Side-chain swaps in a nanobody against a carboxypeptidase regulatory-like domain

The starting design is a nanobody modelled against a carboxypeptidase regulatory-like domain-containing protein from Oxalobacteraceae. All structures and outcomes here are model predictions, untested by experiment.

Target: MQIPVAGAAPSEVTSGQATYISGGVGSDEAAEMKSMASRYALEVVSVVKTEPREEYTADFRILIRDKTGKTVVDAVSEGPFFLANLPDGSYQVEAIQNDLRKLQRVLIKKGTHQRLVFVWPR

Starting binder: QVQLAETGGGLVQPGGARTLSCAASESISNMVTVGWYRQAPGKPRELVAEIFSLGLIDYGDSLKGRFTISRDNAANTVNLQMNNLAPEDTALYYCNAVVDPDGNDYNYWGQGTQVTVSS

Modelled complex:
Amino acid sequence: MQIPVAGAAPSEVTSGQATYISGGVGSDEAAEMKSMASRYALEVVSVVKTEPREEYTADFRILIRDKTGKTVVDAVSEGPFFLANLPDGSYQVEAIQNDLRKLQRVLIKKGTHQRLVFVWPR
Amino acid sequence: QVQLAETGGGLVQPGGARTLSCAASESISNMVTVGWYRQAPGKPRELVAEIFSLGLIDYGDSLKGRFTISRDNAANTVNLQMNNLAPEDTALYYCNAVVDPDGNDYNYWGQGTQVTVSS
């Protein structure tokens, strides 16, 4: 090979009424994820505290539940950036890495963008 | 409760520069992130820049290196230097902070300061 492949393009996944895409491993893919973020209502960014400064980190699990407690997304992010479109409503976004769990709440409304950052200890 | 106060907005000519400042009611050196977002009319709010407690900096897409974030721990402010401003930079600019007092992340927002670049 041949034609250089820009790092494998992240693939969008549909789960019920949710669509999501994740990635950002490497600088080209990170730039691609950043350029797409405004097309999604929800952006989740994962960062770990390391020396001498924080780094983006992948392989966290995302669970998104609607206001009734129903899980509408259950995915392992393939990179430090996770982008999702969801129907309008209130959601709980739970991120899990290395047995640590963090929770943030978000209101999803068409035409808006919510950016959540989860920062993990070393 | 963290309170954030933005200053430095106003009218600016295309090609001009402006520095925004955000004063926080608690020490910014202990915050998970501090930074700036903006929202233009009819568009979703977007990241402009943020700085993490250990020094990682992230800039929003399409700023083309024109904006620089810094924090001043002595003044307890986070500052955004904006250069070569264009009409598309017209927006309400918000300061944002994330704190972690108990293992959960909490977001706080300022009321915003308007930057208007004349066309």

Numbering is sequential along each chain, not by an antibody scheme. The binder's CDR2 loop lies along the target strand bearing Glu54 and Tyr56. Binder Tyr37, Leu47, Glu50 and Asp58 gather around target Arg115, while framework Pro44 rests on target Thr112 and His113. CDR3 meets target Lys102 and Gln104, and Val32 in CDR1 touches target Val119. Each round makes swaps in the best design so far and is compared with it; only improvements carry forward.

Round 1. F52L is a predicted loss for binding. Binder Phe52 spans target Val47, Glu54, Val117 and Val119, whereas leucine reaches only the first two. The smaller side chain probably leaves part of this valine patch uncovered.

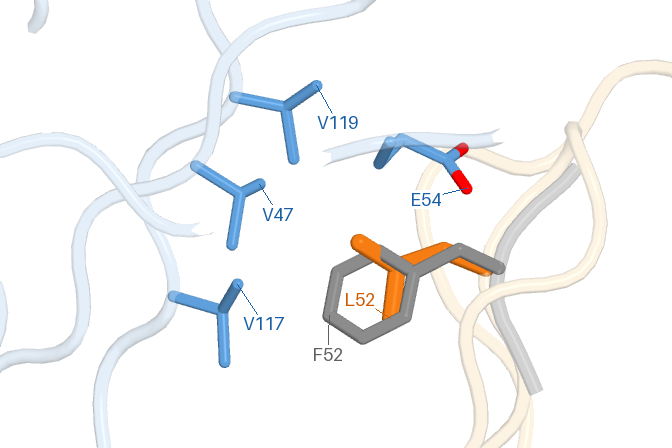
F52L beside target Val47, Glu54, Val117 and Val119, with the old side chain gray, the new one orange and target residues blue. The close-ups each come from a single predicted structure, whose polar contacts are dashed; the text follows the consensus of the predictions, so the two can differ.

Round 2. Following E50D/L56A/G103N, predicted binding is essentially unaltered. Binder Asp50 keeps the salt bridge to target Arg115. Ala56 keeps the backbone hydrogen bond to target Glu54 but touches Arg53 in place of Tyr56. Binder Asn103 trades a bond to target Lys102 for a backbone pairing with Leu103, and binder Pro44 leaves target His113. Gains and losses may cancel, and the starting design stays.

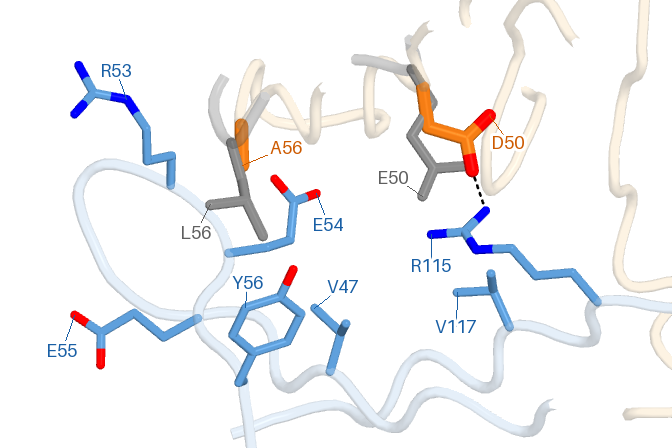
L56A and E50D with target Arg53, Glu54, Tyr56 and Arg115.

Round 3. The computed binding verdict on M31F/T33D/L54N is much worse. The model finds no reliable placement for this variant. Binder Met31 and Thr33 had no stable hold on the target, while Leu54 lay against target Lys49, Arg53 and Glu54. That makes L54N a suspect, though this round cannot separate the swaps.

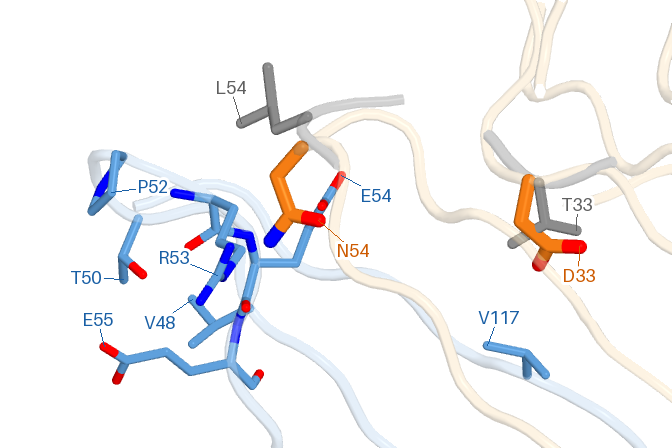
L54N and T33D, laid onto the earlier pose, near target Arg53, Glu54 and Val117.

Round 4. L54K is predicted to be about binding-neutral. Like leucine, binder Lys54 lies against target Arg53 and Glu54 and keeps the backbone bond to Glu54. It gives up contact with target Lys49 but forms a salt bridge with Glu51, plausibly an even trade. Leucine stays.

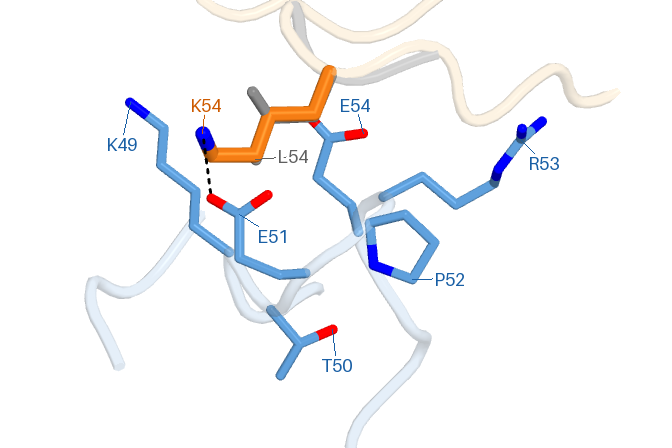
L54K among target Lys49, Glu51, Arg53 and Glu54.

Round 5. Following L56I, predicted binding falls sharply. Binder Leu56 lay against target Glu54 and Tyr56, with a backbone bond to Glu54; its isomer yields no dependable complex. Isoleucine branches right beside the backbone, which may crowd this close approach to the target strand.

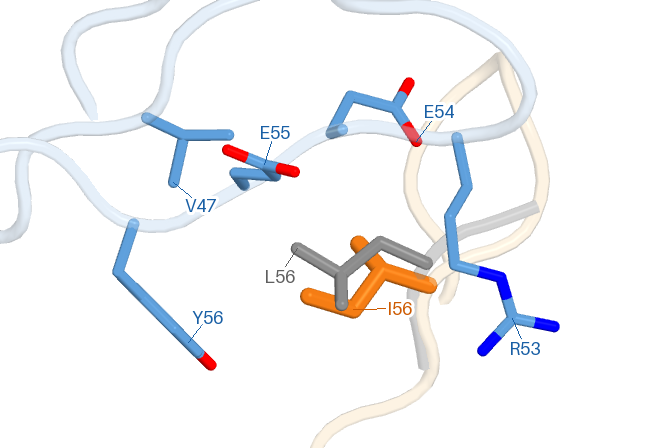
L56I near target Val47, Glu54 and Tyr56.

Round 6. For L54I/D105L, the model's verdict is far weaker binding. The binding mode becomes uncertain. Binder position 54 gains a branch beside a hydrogen-bonded backbone, and Leu105 cannot make the salt bridge that Asp105 made with target Lys102. Either could be responsible.

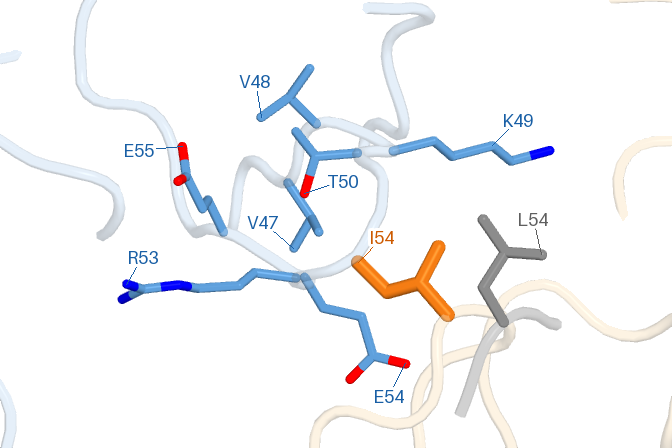
L54I near target Lys49, Arg53 and Glu54.

Round 7. L54N is a large predicted loss for binding. Alone, it leaves the binder without a convincing position, so it could account for round 3. Leucine and lysine both offer a hydrocarbon stretch to lay against target Arg53 and Glu54, and the short, polar asparagine probably offers too little.

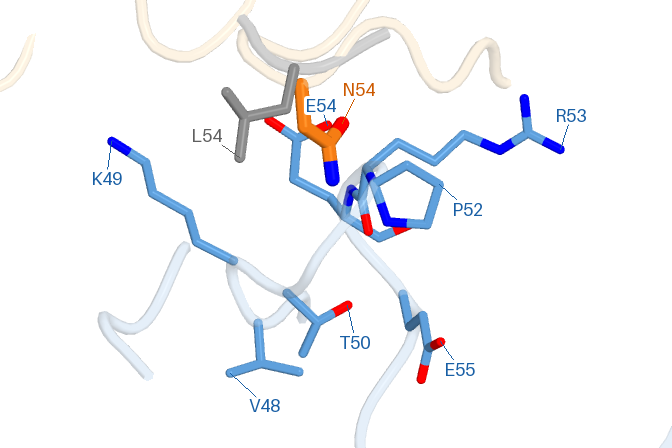
L54N, laid onto the earlier pose, near target Lys49, Arg53 and Glu54.

Round 8. Following E50K/L56M/D105F, modelled binding is greatly reduced. No trustworthy arrangement emerges. The swaps remove the binder's acidic partners for target Arg115 and Lys102, and Lys50 would bring a positive charge toward that arginine. These are plausible causes, but the effect of binder Met56 cannot be read separately.

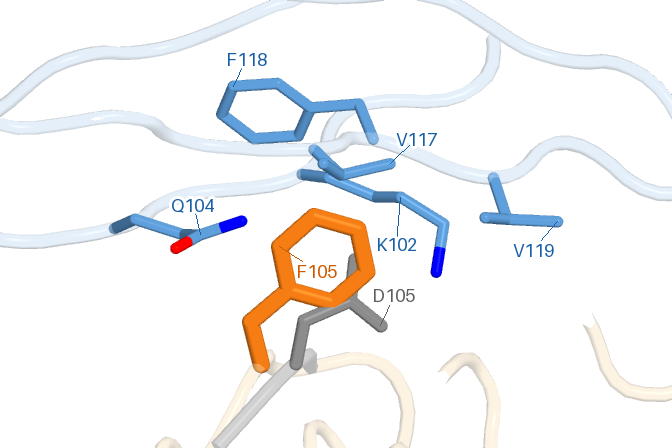
D105F, laid onto the earlier pose, near target Lys102, Gln104 and Val119.

Round 9. The predicted verdict on S53Y/L56I is much poorer binding. The model cannot settle on a complex. Binder Ser53 had bonded to target Glu54 through both backbone and side chain, a geometry tyrosine is unlikely to copy. L56I is damaging enough alone, however, so this says little about tyrosine.

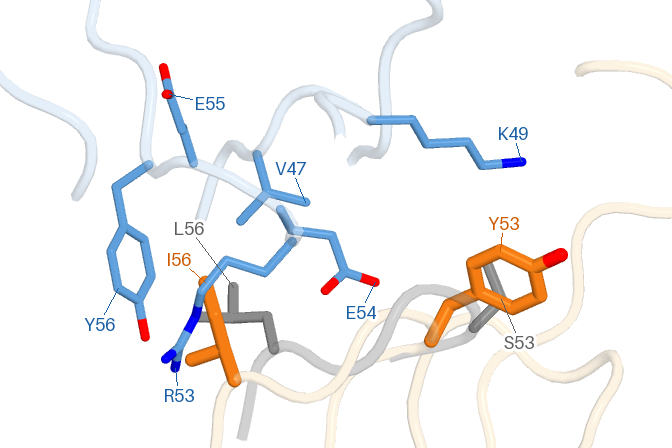
L56I and S53Y near target Lys49, Glu54 and Tyr56.

Round 10. Y59M is a computed loss for binding. Binder Tyr59 only grazes target Lys34, and methionine makes no lasting contact. So small a difference does not explain the result; the ring may help support the binder's own structure.

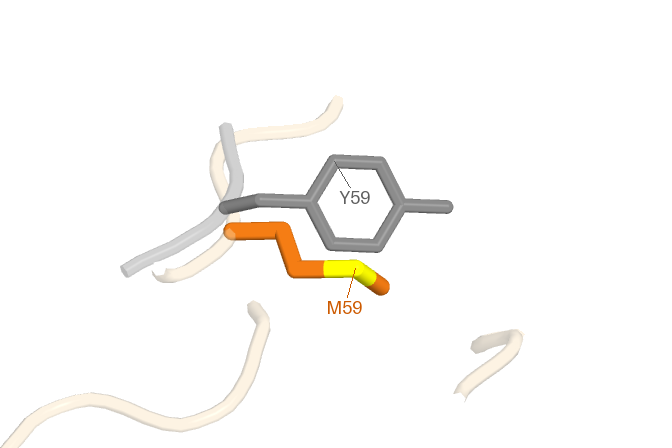
Y59M, with no target residue close enough to draw.

Round 11. Following D58W, expected binding drops steeply. Binder Asp58 formed salt bridges with target Lys34 and Arg115 and a hydrogen bond with Tyr56. Tryptophan rests against target Lys34, Tyr56 and Phe81, but extra surface apparently cannot replace that polar network. Elsewhere, binder Pro44 loses its contacts and Asp105 its salt bridge.

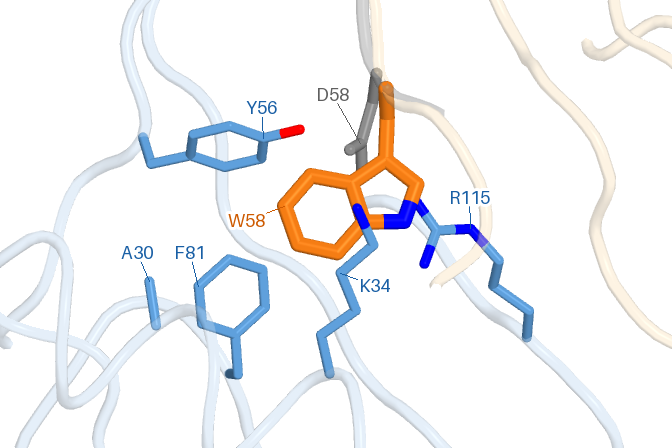
D58W among target Lys34, Tyr56, Phe81 and Arg115.

Round 12. The binding verdict on D58Q/G103D is much worse in the model. Binder Gln58 still hydrogen-bonds to target Tyr56 and touches Lys34, but both salt bridges go. Binder Asp103 loses glycine's backbone bond to target Lys102. The binder shifts, and its Pro44 and Leu47 lose their contacts. This fits a need for negative charge at position 58, although G103D may contribute.

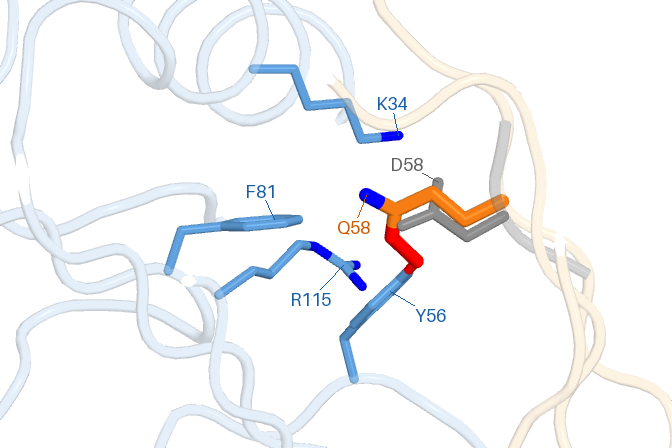
D58Q with target Lys34, Tyr56 and Arg115.

Round 13. N107G is a major predicted loss for binding. Glycine cannot make binder Asn107's hydrogen bond to target Gln104. Farther off, binder Tyr37 loses its bond to target Arg115 and Pro44 lifts away, suggesting that the asparagine helps seat the whole nanobody.

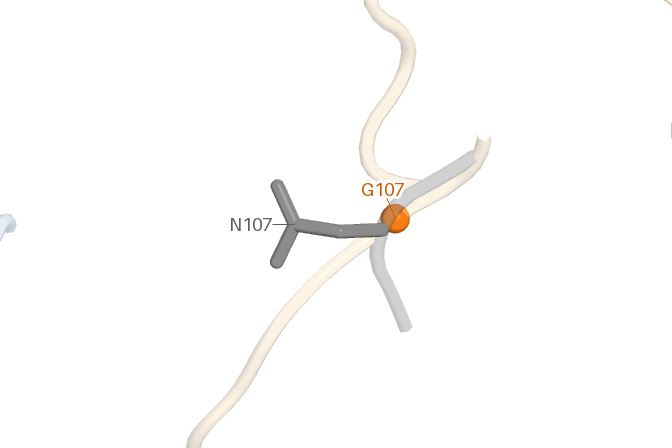
N107G, with the old binder laid onto the new pose and no target residue close enough to draw.

Round 14. Following L54Y/G103D, predicted binding is much reduced. Binder Tyr54 retains leucine's contacts, but CDR3 changes. Asp103 makes no stable contact, Asp102 replaces Asp100 and Asp105 as the partner of target Lys102, and binder Asn107 lets go of target Gln104. This points toward G103D without isolating it.

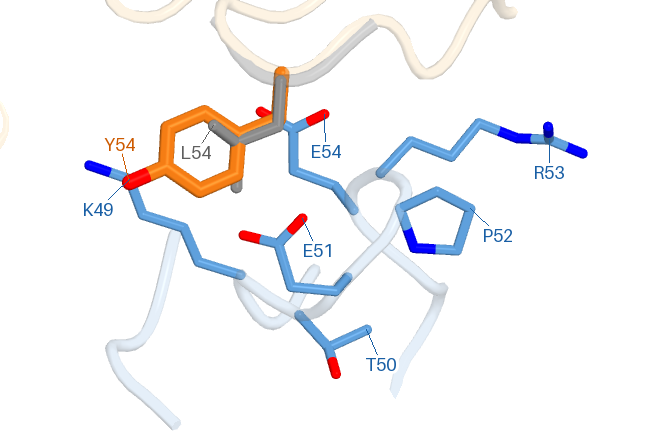
L54Y beside target Lys49, Arg53 and Glu54.

Round 15. For G103S, the computed verdict is weaker binding. The binder's backbone bond to target Lys102 dwindles to a glancing touch. Serine may alter the turn without supplying a substitute bond, as asparagine did in round 2. The starting design is still the best design so far.

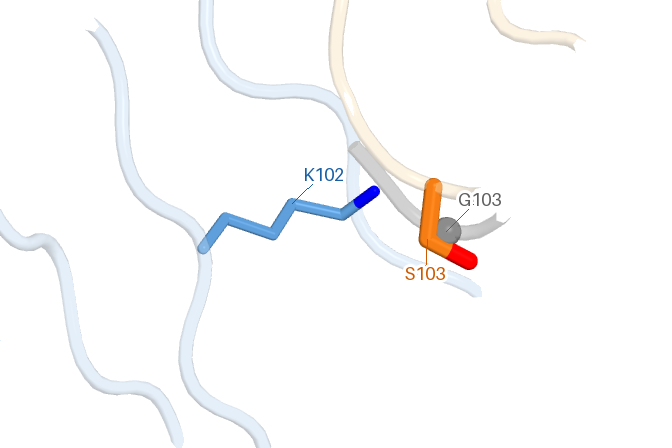
G103S next to target Lys102.

Round 16. G55P/L56M is a predicted gain for binding. Binder Pro55, which has no backbone NH, loses glycine's bond to target Glu54 and only brushes the strand. Binder Met56 keeps leucine's contacts and also reaches target Val47. The flexible, unbranched chain may fit better, or proline may stiffen the loop; neither swap is tested alone. Both enter the best design so far.

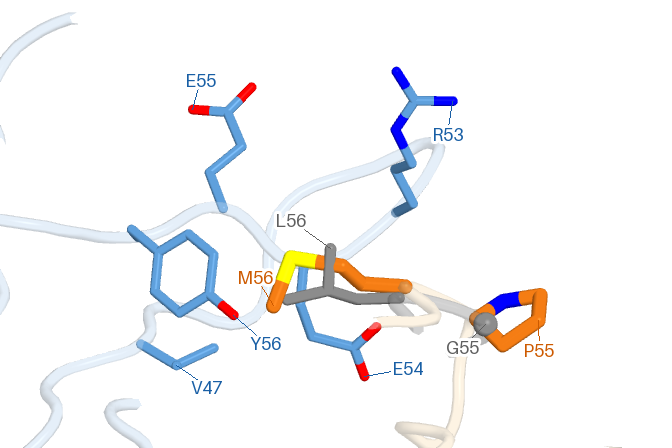
L56M and G55P with target Val47, Arg53, Glu54 and Tyr56.

Round 17. Following V32E, predicted binding is enhanced. Binder Glu32 keeps valine's contact with target Val119 and is long enough to form a salt bridge with Lys49. That pairing seems to outweigh the loss of binder Gly103's bond to target Lys102. The swap carries forward.

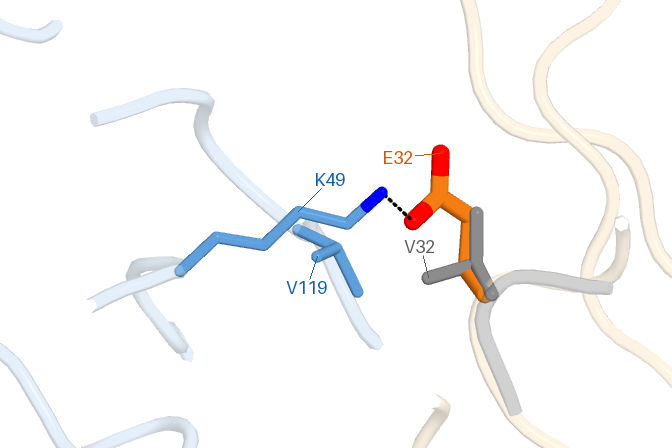
V32E with target Lys49 and Val119.

Round 18. The modelled verdict on S53K/P55G/V98I is improved binding. Binder Ile98 sits against target Val117, which valine only skimmed, and the restored Gly55 recovers its backbone bond to target Glu54. Binder Lys53 keeps serine's backbone bond but loses the side-chain one, and brings a like charge near target Lys49. Binder Asp58 and Gly103 regain their links to target Arg115 and Lys102, respectively. All three swaps are kept, though none can be credited individually.

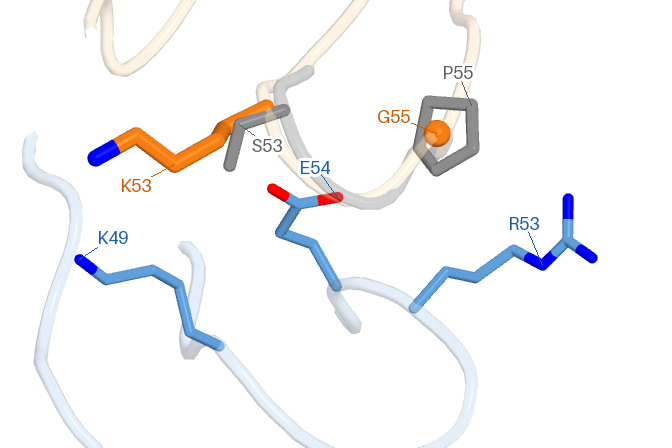
S53K and P55G near target Lys49, Arg53 and Glu54.

The round 18 design is the best overall. It carries V32E/S53K/L56M/V98I, has a confidently modelled interface, and is predicted to bind far better than the start.

Final binder: QVQLAETGGGLVQPGGARTLSCAASESISNMETVGWYRQAPGKPRELVAEIFKLGMIDYGDSLKGRFTISRDNAANTVNLQMNNLAPEDTALYYCNAIVDPDGNDYNYWGQGTQVTVSS

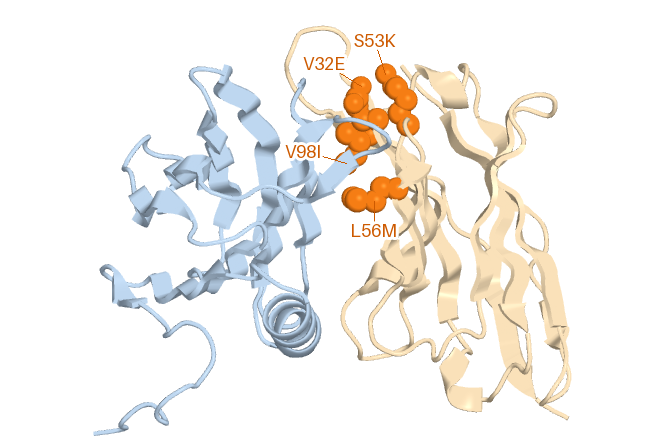
The final complex, with the target pale blue, the binder pale orange and side chains that differ from the start as orange spheres.

For this target, the predictions favor acidic side chains facing its basic residues: binder Glu32 for target Lys49, Asp58 for Lys34 and Arg115, an acid at position 50 for Arg115, and Asp100 and Asp105 for Lys102. Over the target's valines they favor hydrophobic cover from binder Phe52, probably helped by Met56 and Ile98.

They also favor a CDR2 backbone that hydrogen-bonds to target Glu54, with leucine or lysine at binder position 54. Binder Asn107, Tyr59 and Gly103 are worth keeping, as are the framework contacts of Tyr37, Pro44 and Leu47.

The predictions argue against binder Leu52, Asn54, Ile56, Trp58, Met59, Ser103 and Gly107, each costly alone. Asp103 and the removal of negative charge at positions 50 and 105 also look risky, though they appear only alongside other swaps.